The target is dihydrofolate reductase from Treponema, with the sequence: MIALIAAYAKNRAIGKDGKLPWKLTNELHHFRDVTAGNIVIMGRKTFESIGKPLTKRTTIVLSKSKRFSEKQPADAKLYGARNMQEALSLAETLAVKSDPPADIFFAGGEAVYAEALPLCSALYITEIDAYVDGDAFFPEFDEALFDKKIIKKITGDTLPCTYILYTKKRAIDFSA

The starting design is a 78-residue minibinder: DRIRERLRRALEKPEFRELIERFRRVIRNAKRLGLLSPDSDDDEEIFKLFKRFLVSLGYETRMNPAFQEEFIKAFRSQ

Predicted structure:
Amino acid sequence: MIALIAAYAKNRAIGKDGKLPWKLTNELHHFRDVTAGNIVIMGRKTFESIGKPLTKRTTIVLSKSKRFSEKQPADAKLYGARNMQEALSLAETLAVKSDPPADIFFAGGEAVYAEALPLCSALYITEIDAYVDGDAFFPEFDEALFDKKIIKKITGDTLPCTYILYTKKRAIDFSA
Amino acid sequence: DRIRERLRRALEKPEFRELIERFRRVIRNAKRLGLLSPDSDDDEEIFKLFKRFLVSLGYETRMNPAFQEEFIKAFRSQ
């Protein structure tokens, strides 16, 4: 499966000055749970904003600079790619060699989401129930192309939010 | 053979040609990364990897037995 995972505000804001505009309590936990055991592709600014090792998954960072010799835990594989085509090709190669074959998640930022959105058959969305000042936004998309499922509403110690899964069927029939 | 002709026409569609080209890149990368032998050229192995590639993309893997032969022809035509 090729998917994206994103959190955005009512005004579609996803970031400001290269940072997430909200606290990372429930959202980072949700991100880690959804992407565990799989492959994650993200921009360099997004990777740096996480600030912690992404254990139990493979991460591919989009950057024209190739310095990814940072020490990582043994279960936090890290690769660099110079563009989307290289990142996707590497992700597809690693996914095929996994057993079962791994899923591929795009995790931002704005340019990554815009380029990845046509490739995705699933969108893991967290809608933050707030208007947030931002300078990076999640792209508009045609919801009619997807089946929408509300997974969970969160009203705890963080901003109210809703976990939503958008799916579309990829209908290529290889049988007779 | 109606089934083979239908499969060949499906494989010629632009979206499927793009899928085959993506899979060619997967094979090249796997050889470069040491995940496949540089000498790997067996049709059965290639088709098994293609099925895994489709699963990784979220496609159904149920296939007509004739599909393998038609896929291999298309894959090797470049």
């Amino acid at each position: 499966m090729i998917a994206l995972i994103a959190a955005y505000a009512k005004n579609r804001a996803i970031g400001k000055d290269g940072k997430l505009p909200w606290k990372l309590t429930n959202e980072l936990h949700h991100f880690r749970d959804v992407t565990a055991g799989n492959i994650v592709i993200m921009g360099r600014k997004t990777f740096e904003s996480i600030g912690k090792p992404l254990t139990k998954r493979t991460t591919i960072v989009l950057s024209k600079s190739k310095r990814f010799s940072e020490k990582q835990p043994a279960d936090a594989k890290l690769y660099g790619a110079r563009n989307m085509q290289e990142a996707l090709s590497l992700a597809e190669t690693l996914a095929v060699k996994s057993d079962p074959p791994a899923d591929i998640f795009f995790a931002g930022g704005e340019a990554v989401y815009a380029e990845a959105l046509p490739l995705c058959s699933a969108l893991y969305i967290t809608e933050i129930d707030a208007y947030v000042d931002g300078d990076a936004f999640f792209p508009e998309f045609d919801e009619a192309l997807f089946d929408k499922k509300i997974i969970k509403k969160i009203t705890g110690d963080t901003l109210p939010c809703t976990y939503i899964l958008y799916t579309k069927k990829r209908a290529i029939d290889f049988s007779a | 053979d109606r089934i083979r002709e239908r499969l060949r026409r499906a494989l010629e569609k632009p979206e499927f040609r793009e899928l085959i080209e993506r899979f060619r890149r997967v094979i090249r990368n796997a050889k470069r990364l040491g995940l496949l032998s540089p000498d790997s050229d067996d049709d059965e192995e290639i088709f098994k990897l293609f099925k895994r590639f489709l699963v990784s993309l979220g496609y159904e893997t149920r296939m007509n037995p004739a599909f393998q032969e038609e896929f291999i022809k298309a894959f090797r035509s470049q």

The site comprises a target helix bearing Ser89, Glu92, Thr93, Val96 and Lys97, the loop that follows it, the N-terminus, and a C-terminal stretch from Arg170 to Ala176. The binder's second and third helices lie against the target helix, while binder residues including Phe16, Tyr59, Met63 and Phe67 gather around the target's Phe174. All structures and outcomes here come from a model that scores predicted interfaces, and none is measured. Each round makes one change to the baseline, the best design so far.

Round 1 puts leucine in place of Ala30, in the binder's second helix, and scores above the starting design. Alanine only grazes the target's Thr93, whereas leucine packs against Thr93, Val96 and Lys97, plausibly filling space along the helix. Binder Asn29 also gains a hydrogen bond to Thr93, although binder Leu35 loses its backbone hydrogen bond to Lys97. Leu30 joins the baseline.

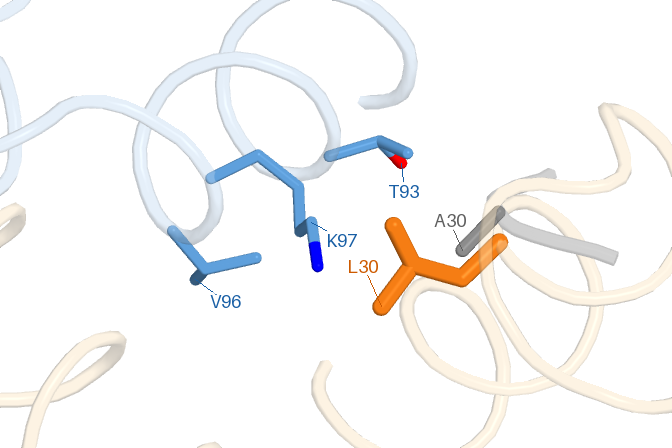
Leucine (orange, new) in place of Ala30 (gray, old), with target residues Thr93, Val96 and Lys97 in blue. Only one of the repeated predictions is pictured each time, with dashes for its possible hydrogen bonds; the text follows the consensus of the predictions, so the two can differ.

Round 2, with isoleucine in place of Gly58, scores below the baseline. This loop position makes little contact with either residue, but the pose shifts. Despite some new packing elsewhere, binder Phe16 leaves the target's Ile172 and Phe174, and binder Arg52 loses its hydrogen bond to Ser98. The loop may need a backbone shape that glycine adopts more readily than a branched residue.

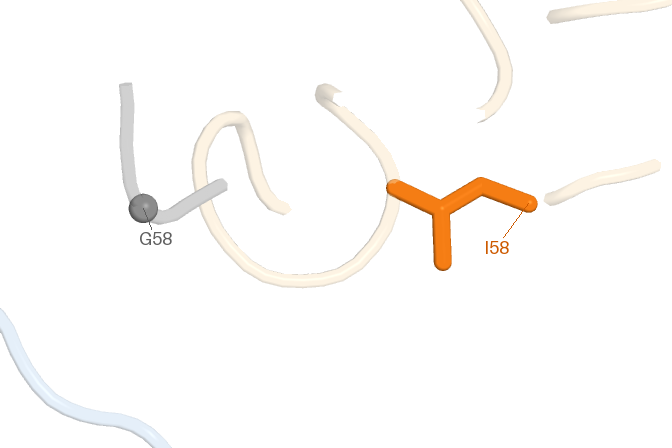
Isoleucine in place of Gly58, with the old binder laid onto the new pose and no target residue near enough to draw.

In round 3, lysine in place of Arg62 scores about level with the baseline, which stays as it is. Arginine, in the binder's strand, forms backbone hydrogen bonds with the target's Phe174 and Ser175; lysine only brushes them. The retained positive charge and a new backbone hydrogen bond from binder Leu57 to target Arg170 may compensate.

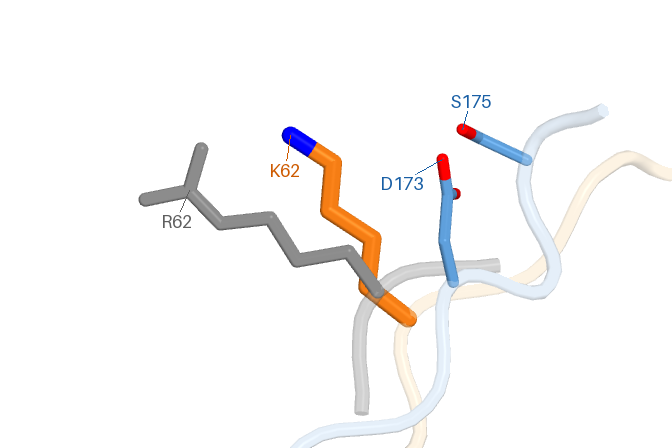
Lysine in place of Arg62, with target Asp173 and Ser175.

Round 4 tries asparagine in place of Leu7, in the first helix, with no appreciable difference, and leucine stays. The smaller, polar side chain largely gives up leucine's packing on the target's Phe174. Possibly offsetting this, binder Leu54 packs on target Ile172 and binder Asn64 gains a hydrogen bond to the Phe174 backbone.

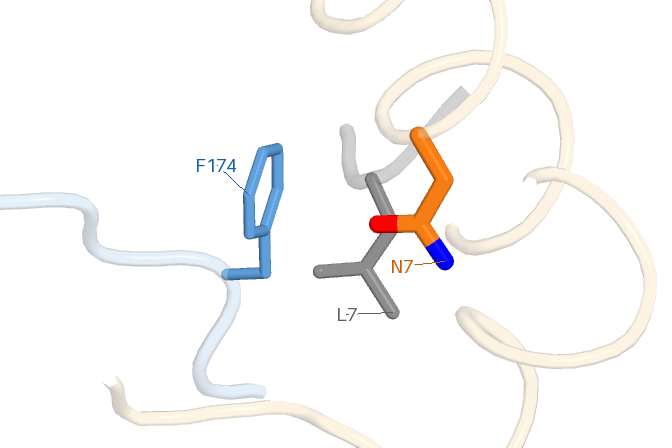
Asparagine in place of Leu7, with target Phe174.

Phenylalanine in place of Arg52, in round 5, scores below the baseline. From the third helix, arginine donates hydrogen bonds to the target backbone at Val96 and Ser98. Phenylalanine packs on Val96, Asp99 and Pro101 but has no donor, and binder Phe53 loses its packing on Val96. Exposed backbone oxygens at the end of the target helix probably suit arginine better than a ring.

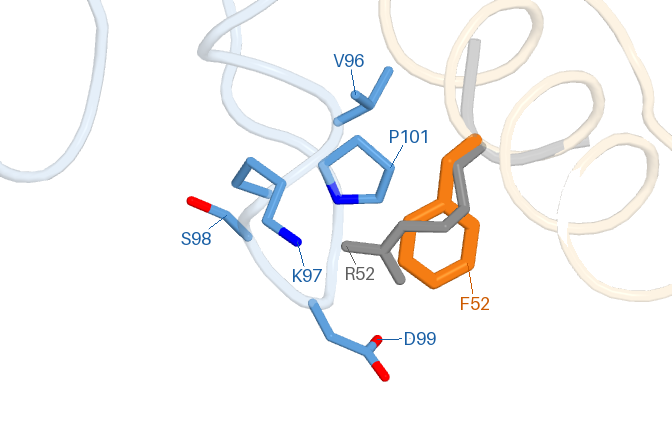
Phenylalanine in place of Arg52, with target Val96, Lys97, Ser98, Asp99 and Pro101.

Round 6 introduces lysine in place of Ala10 and scores above the baseline. Alanine, in the first helix, has no consistent contact with the target. Lysine reaches the C-terminal stretch, hydrogen bonding to the backbone of Asp173 and Ala176 and packing on Phe174. Its hydrocarbon stem and charged tip appear well matched to a ring flanked by backbone oxygens. Lys10 is carried forward.

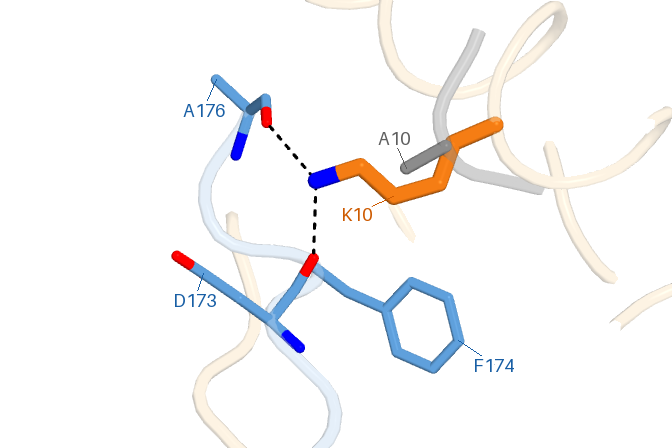
Lysine in place of Ala10, with target Asp173, Phe174 and Ala176.

With histidine in place of Asn64, round 7 roughly ties the baseline and is not adopted. Both residues, in the loop after the strand, pair backbone to backbone with the target's Phe174 and pack on Ser175. Only asparagine's hydrogen bond to the Ser175 backbone disappears, so that bond seems dispensable.

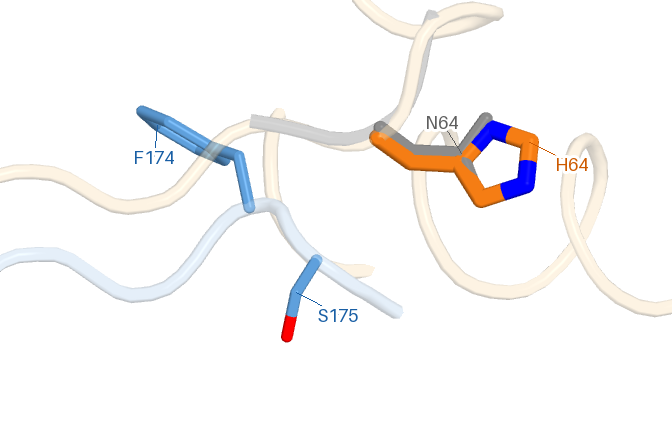
Histidine in place of Asn64, with target Phe174 and Ser175.

Round 8 places histidine where the baseline has Leu7 and scores below it. Histidine loses the packing on target Phe174 and makes only slight contact with Ala176. Asparagine gave up that packing without penalty, so the difference may lie elsewhere. Here, despite some new contacts near the target's C-terminus, binder Leu30 and Arg52 stop packing on target Val96, and binder Leu57 on Glu92.

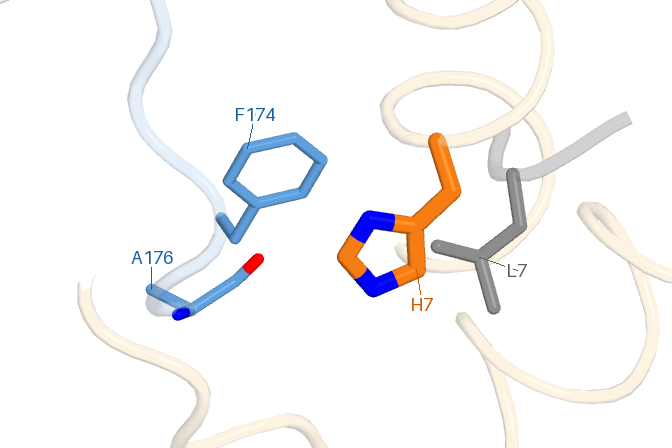
Histidine in place of Leu7, with target Phe174 and Ala176.

In round 9, methionine in place of Glu60 scores below the baseline. Either residue pairs the binder strand with the target's Arg170 and Ile172 through backbone hydrogen bonds, so the contacts do not explain the drop. Losing a negative charge near Arg170 is one possibility.

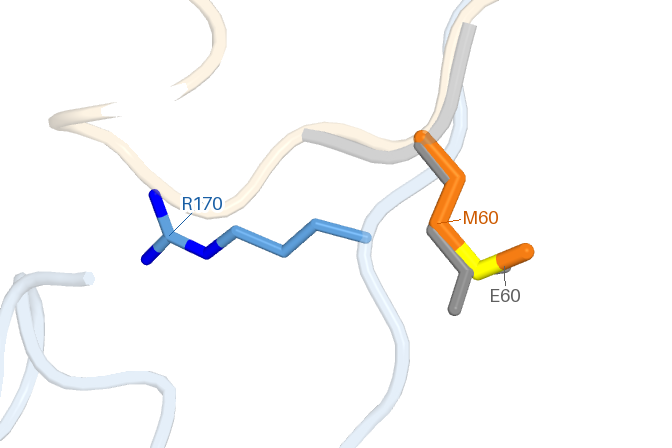
Methionine in place of Glu60, with target Arg170.

Valine in place of Arg62 puts round 10 below the baseline. In this baseline, arginine forms a salt bridge with the target's Asp173 and backbone hydrogen bonds with Ile172, Phe174 and Ser175. Valine keeps only a glancing contact with Phe174, and binder Glu60 loses its backbone pairing too. Since lysine was tolerated, a long, positive side chain is probably what suits this position.

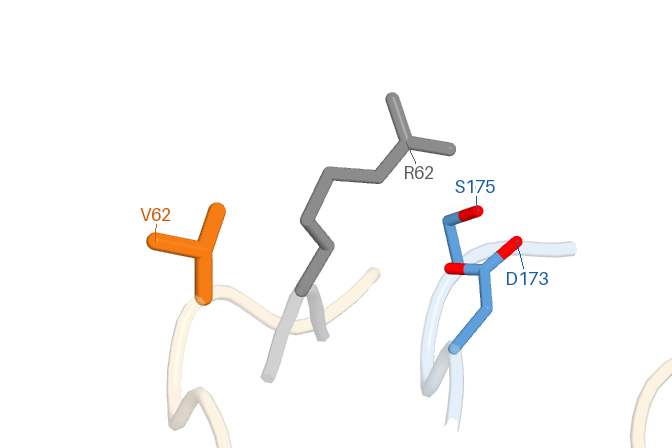
Valine in place of Arg62, with target Asp173 and Ser175.

Round 11, with lysine in place of Arg6, scores on a par with the baseline, and arginine remains. This first-helix position goes from packing on the target's terminal Ala176 to skimming it, which suggests that the contact contributes little.

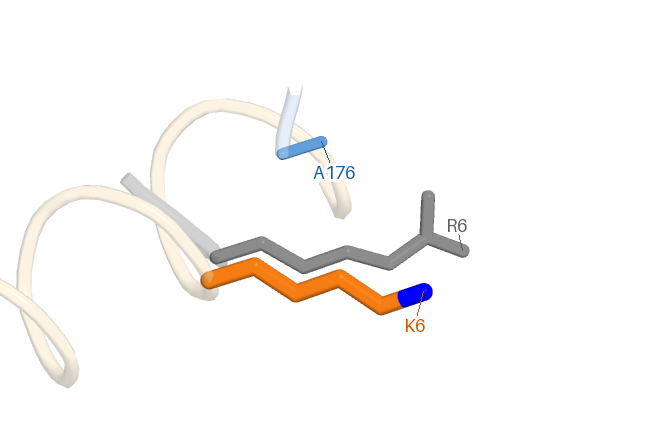
Lysine in place of Arg6, with target Ala176.

Round 12 has serine in place of Met63 and scores below the baseline. Methionine packs on the target's Phe174, while the short, polar serine makes no lasting contact. Binder Glu60 also loses its backbone hydrogen bonds to target Arg170 and Ile172, as does binder Arg62 to Ile172. Methionine's packing may therefore help hold the two strands together.

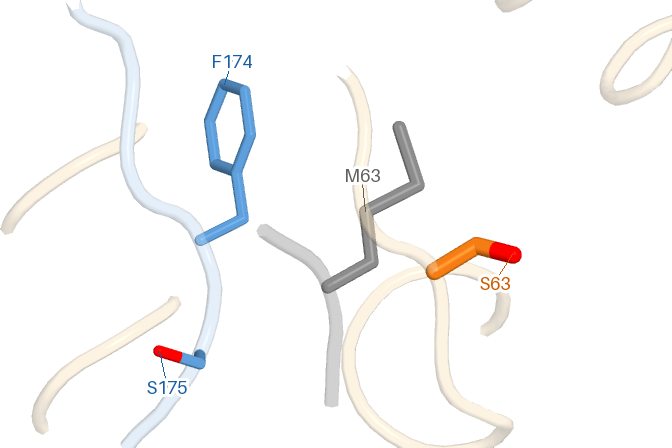
Serine in place of Met63, with target Phe174 and Ser175.

Arginine in place of Val26, in round 13, scores far below the baseline. Valine, in the second helix, packs against the target's Glu92 and Thr93. With arginine, the model cannot place the binder reliably, so no new contacts can be described. A long, charged side chain probably cannot fit between the helices, even with Glu92 nearby.

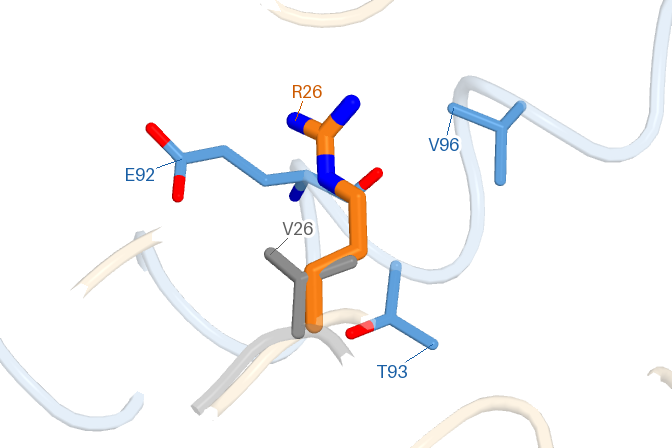
Arginine in place of Val26, with target Glu92, Thr93 and Val96.

In round 14, threonine in place of Phe53 scores below the baseline. The phenylalanine ring, on the third helix, covers the target's Glu92 and Val96. Threonine scarcely reaches Val96, and binder Val26 loses its packing on target Thr93. The smaller residue likely leaves a gap that loosens the contact between the helices.

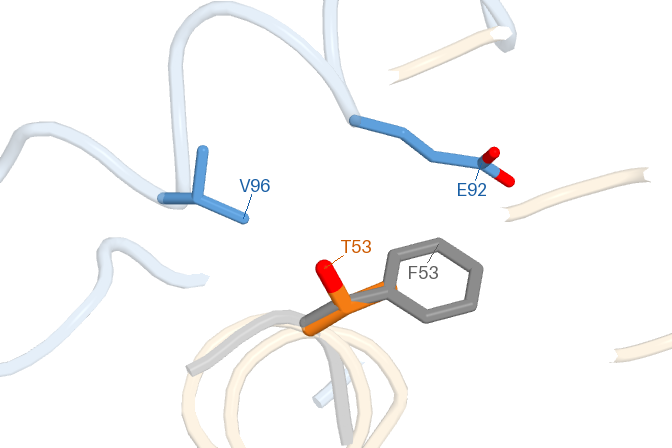
Threonine in place of Phe53, with target Glu92 and Val96.

Round 15 puts alanine in place of Ser56 and scores above the baseline. Both residues make the same backbone hydrogen bond with the target's Met1, so the contacts offer no explanation. Alanine may stabilize the third helix, or spare a hydroxyl from burial in largely nonpolar surroundings. Ala56 enters the baseline.

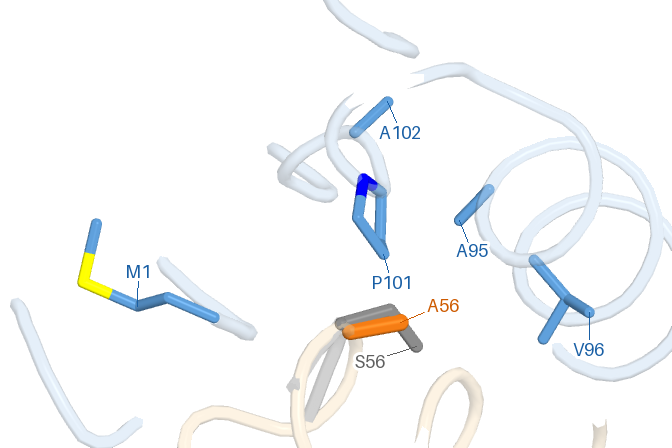
Alanine in place of Ser56, with target Met1, Ala95, Val96, Pro101 and Ala102.

Round 16, with alanine in place of Leu30, scores about even with the baseline, so leucine is retained. Packing on the target's Thr93 and Lys97 dwindles to a light touch on Thr93, and binder Asn29 loses its hydrogen bond there. In exchange, binder Leu35 regains its backbone hydrogen bond to Lys97, and binder Arg22 packs on Glu92. Leucine's advantage in round 1 thus seems to depend on the rest of the design.

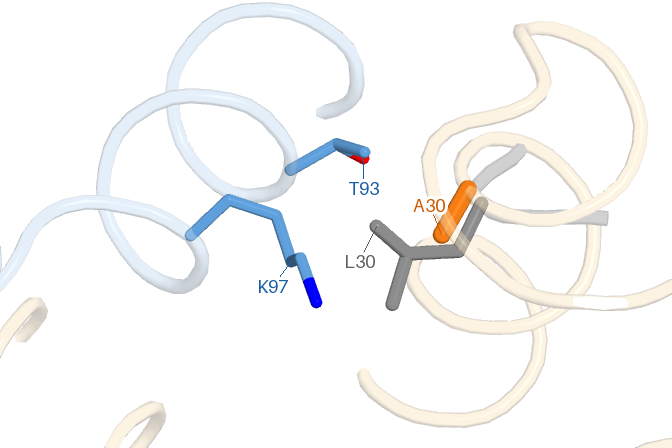
Alanine in place of Leu30, with target Thr93 and Lys97.

The best design carries Lys10, Leu30 and Ala56. It scores far above the starting design, and its interface is predicted with confidence. Its sequence is: DRIRERLRRKLEKPEFRELIERFRRVIRNLKRLGLLSPDSDDDEEIFKLFKRFLVALGYETRMNPAFQEEFIKAFRSQ

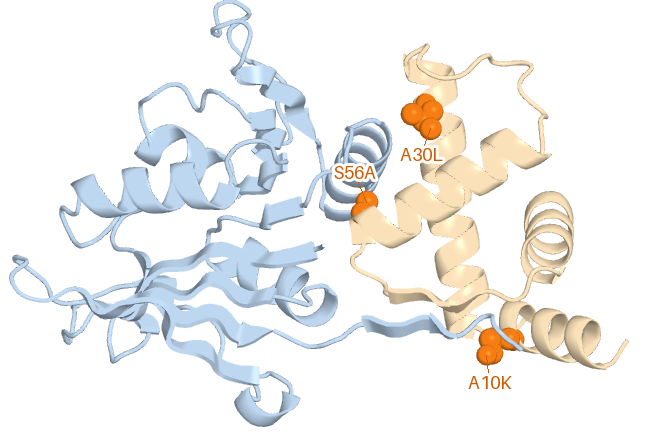
The final complex, with the target in pale blue, the binder in pale orange and the side chains that differ from the start as orange spheres.

The predictions favor a binder that holds two parts of this target together. Against the target helix, they favor a compact nonpolar residue at binder position 26 and a large one at 53, covering Glu92, Thr93 and Val96. Arginine at 52 supplies hydrogen bonds to the backbone at the helix's end, and alanine is preferred to serine at 56. Leucine at 30 helps early but is optional in the final design.

Along the target's C-terminal stretch, the predictions favor backbone pairing through binder positions 60, 62 and 64, with glutamate at 60 and a long, positive side chain at 62, near Asp173. The target's Phe174 is best surrounded by nonpolar groups, including binder Met63 and the stem of Lys10, whose tip bonds to the target backbone. Lysine at 6 or 62, asparagine at 7 and histidine at 64 are each tolerated. The changes to avoid are arginine at 26 above all, followed by small polar residues at 53 or 63, phenylalanine at 52, isoleucine in place of Gly58, methionine at 60, valine at 62 and histidine at 7.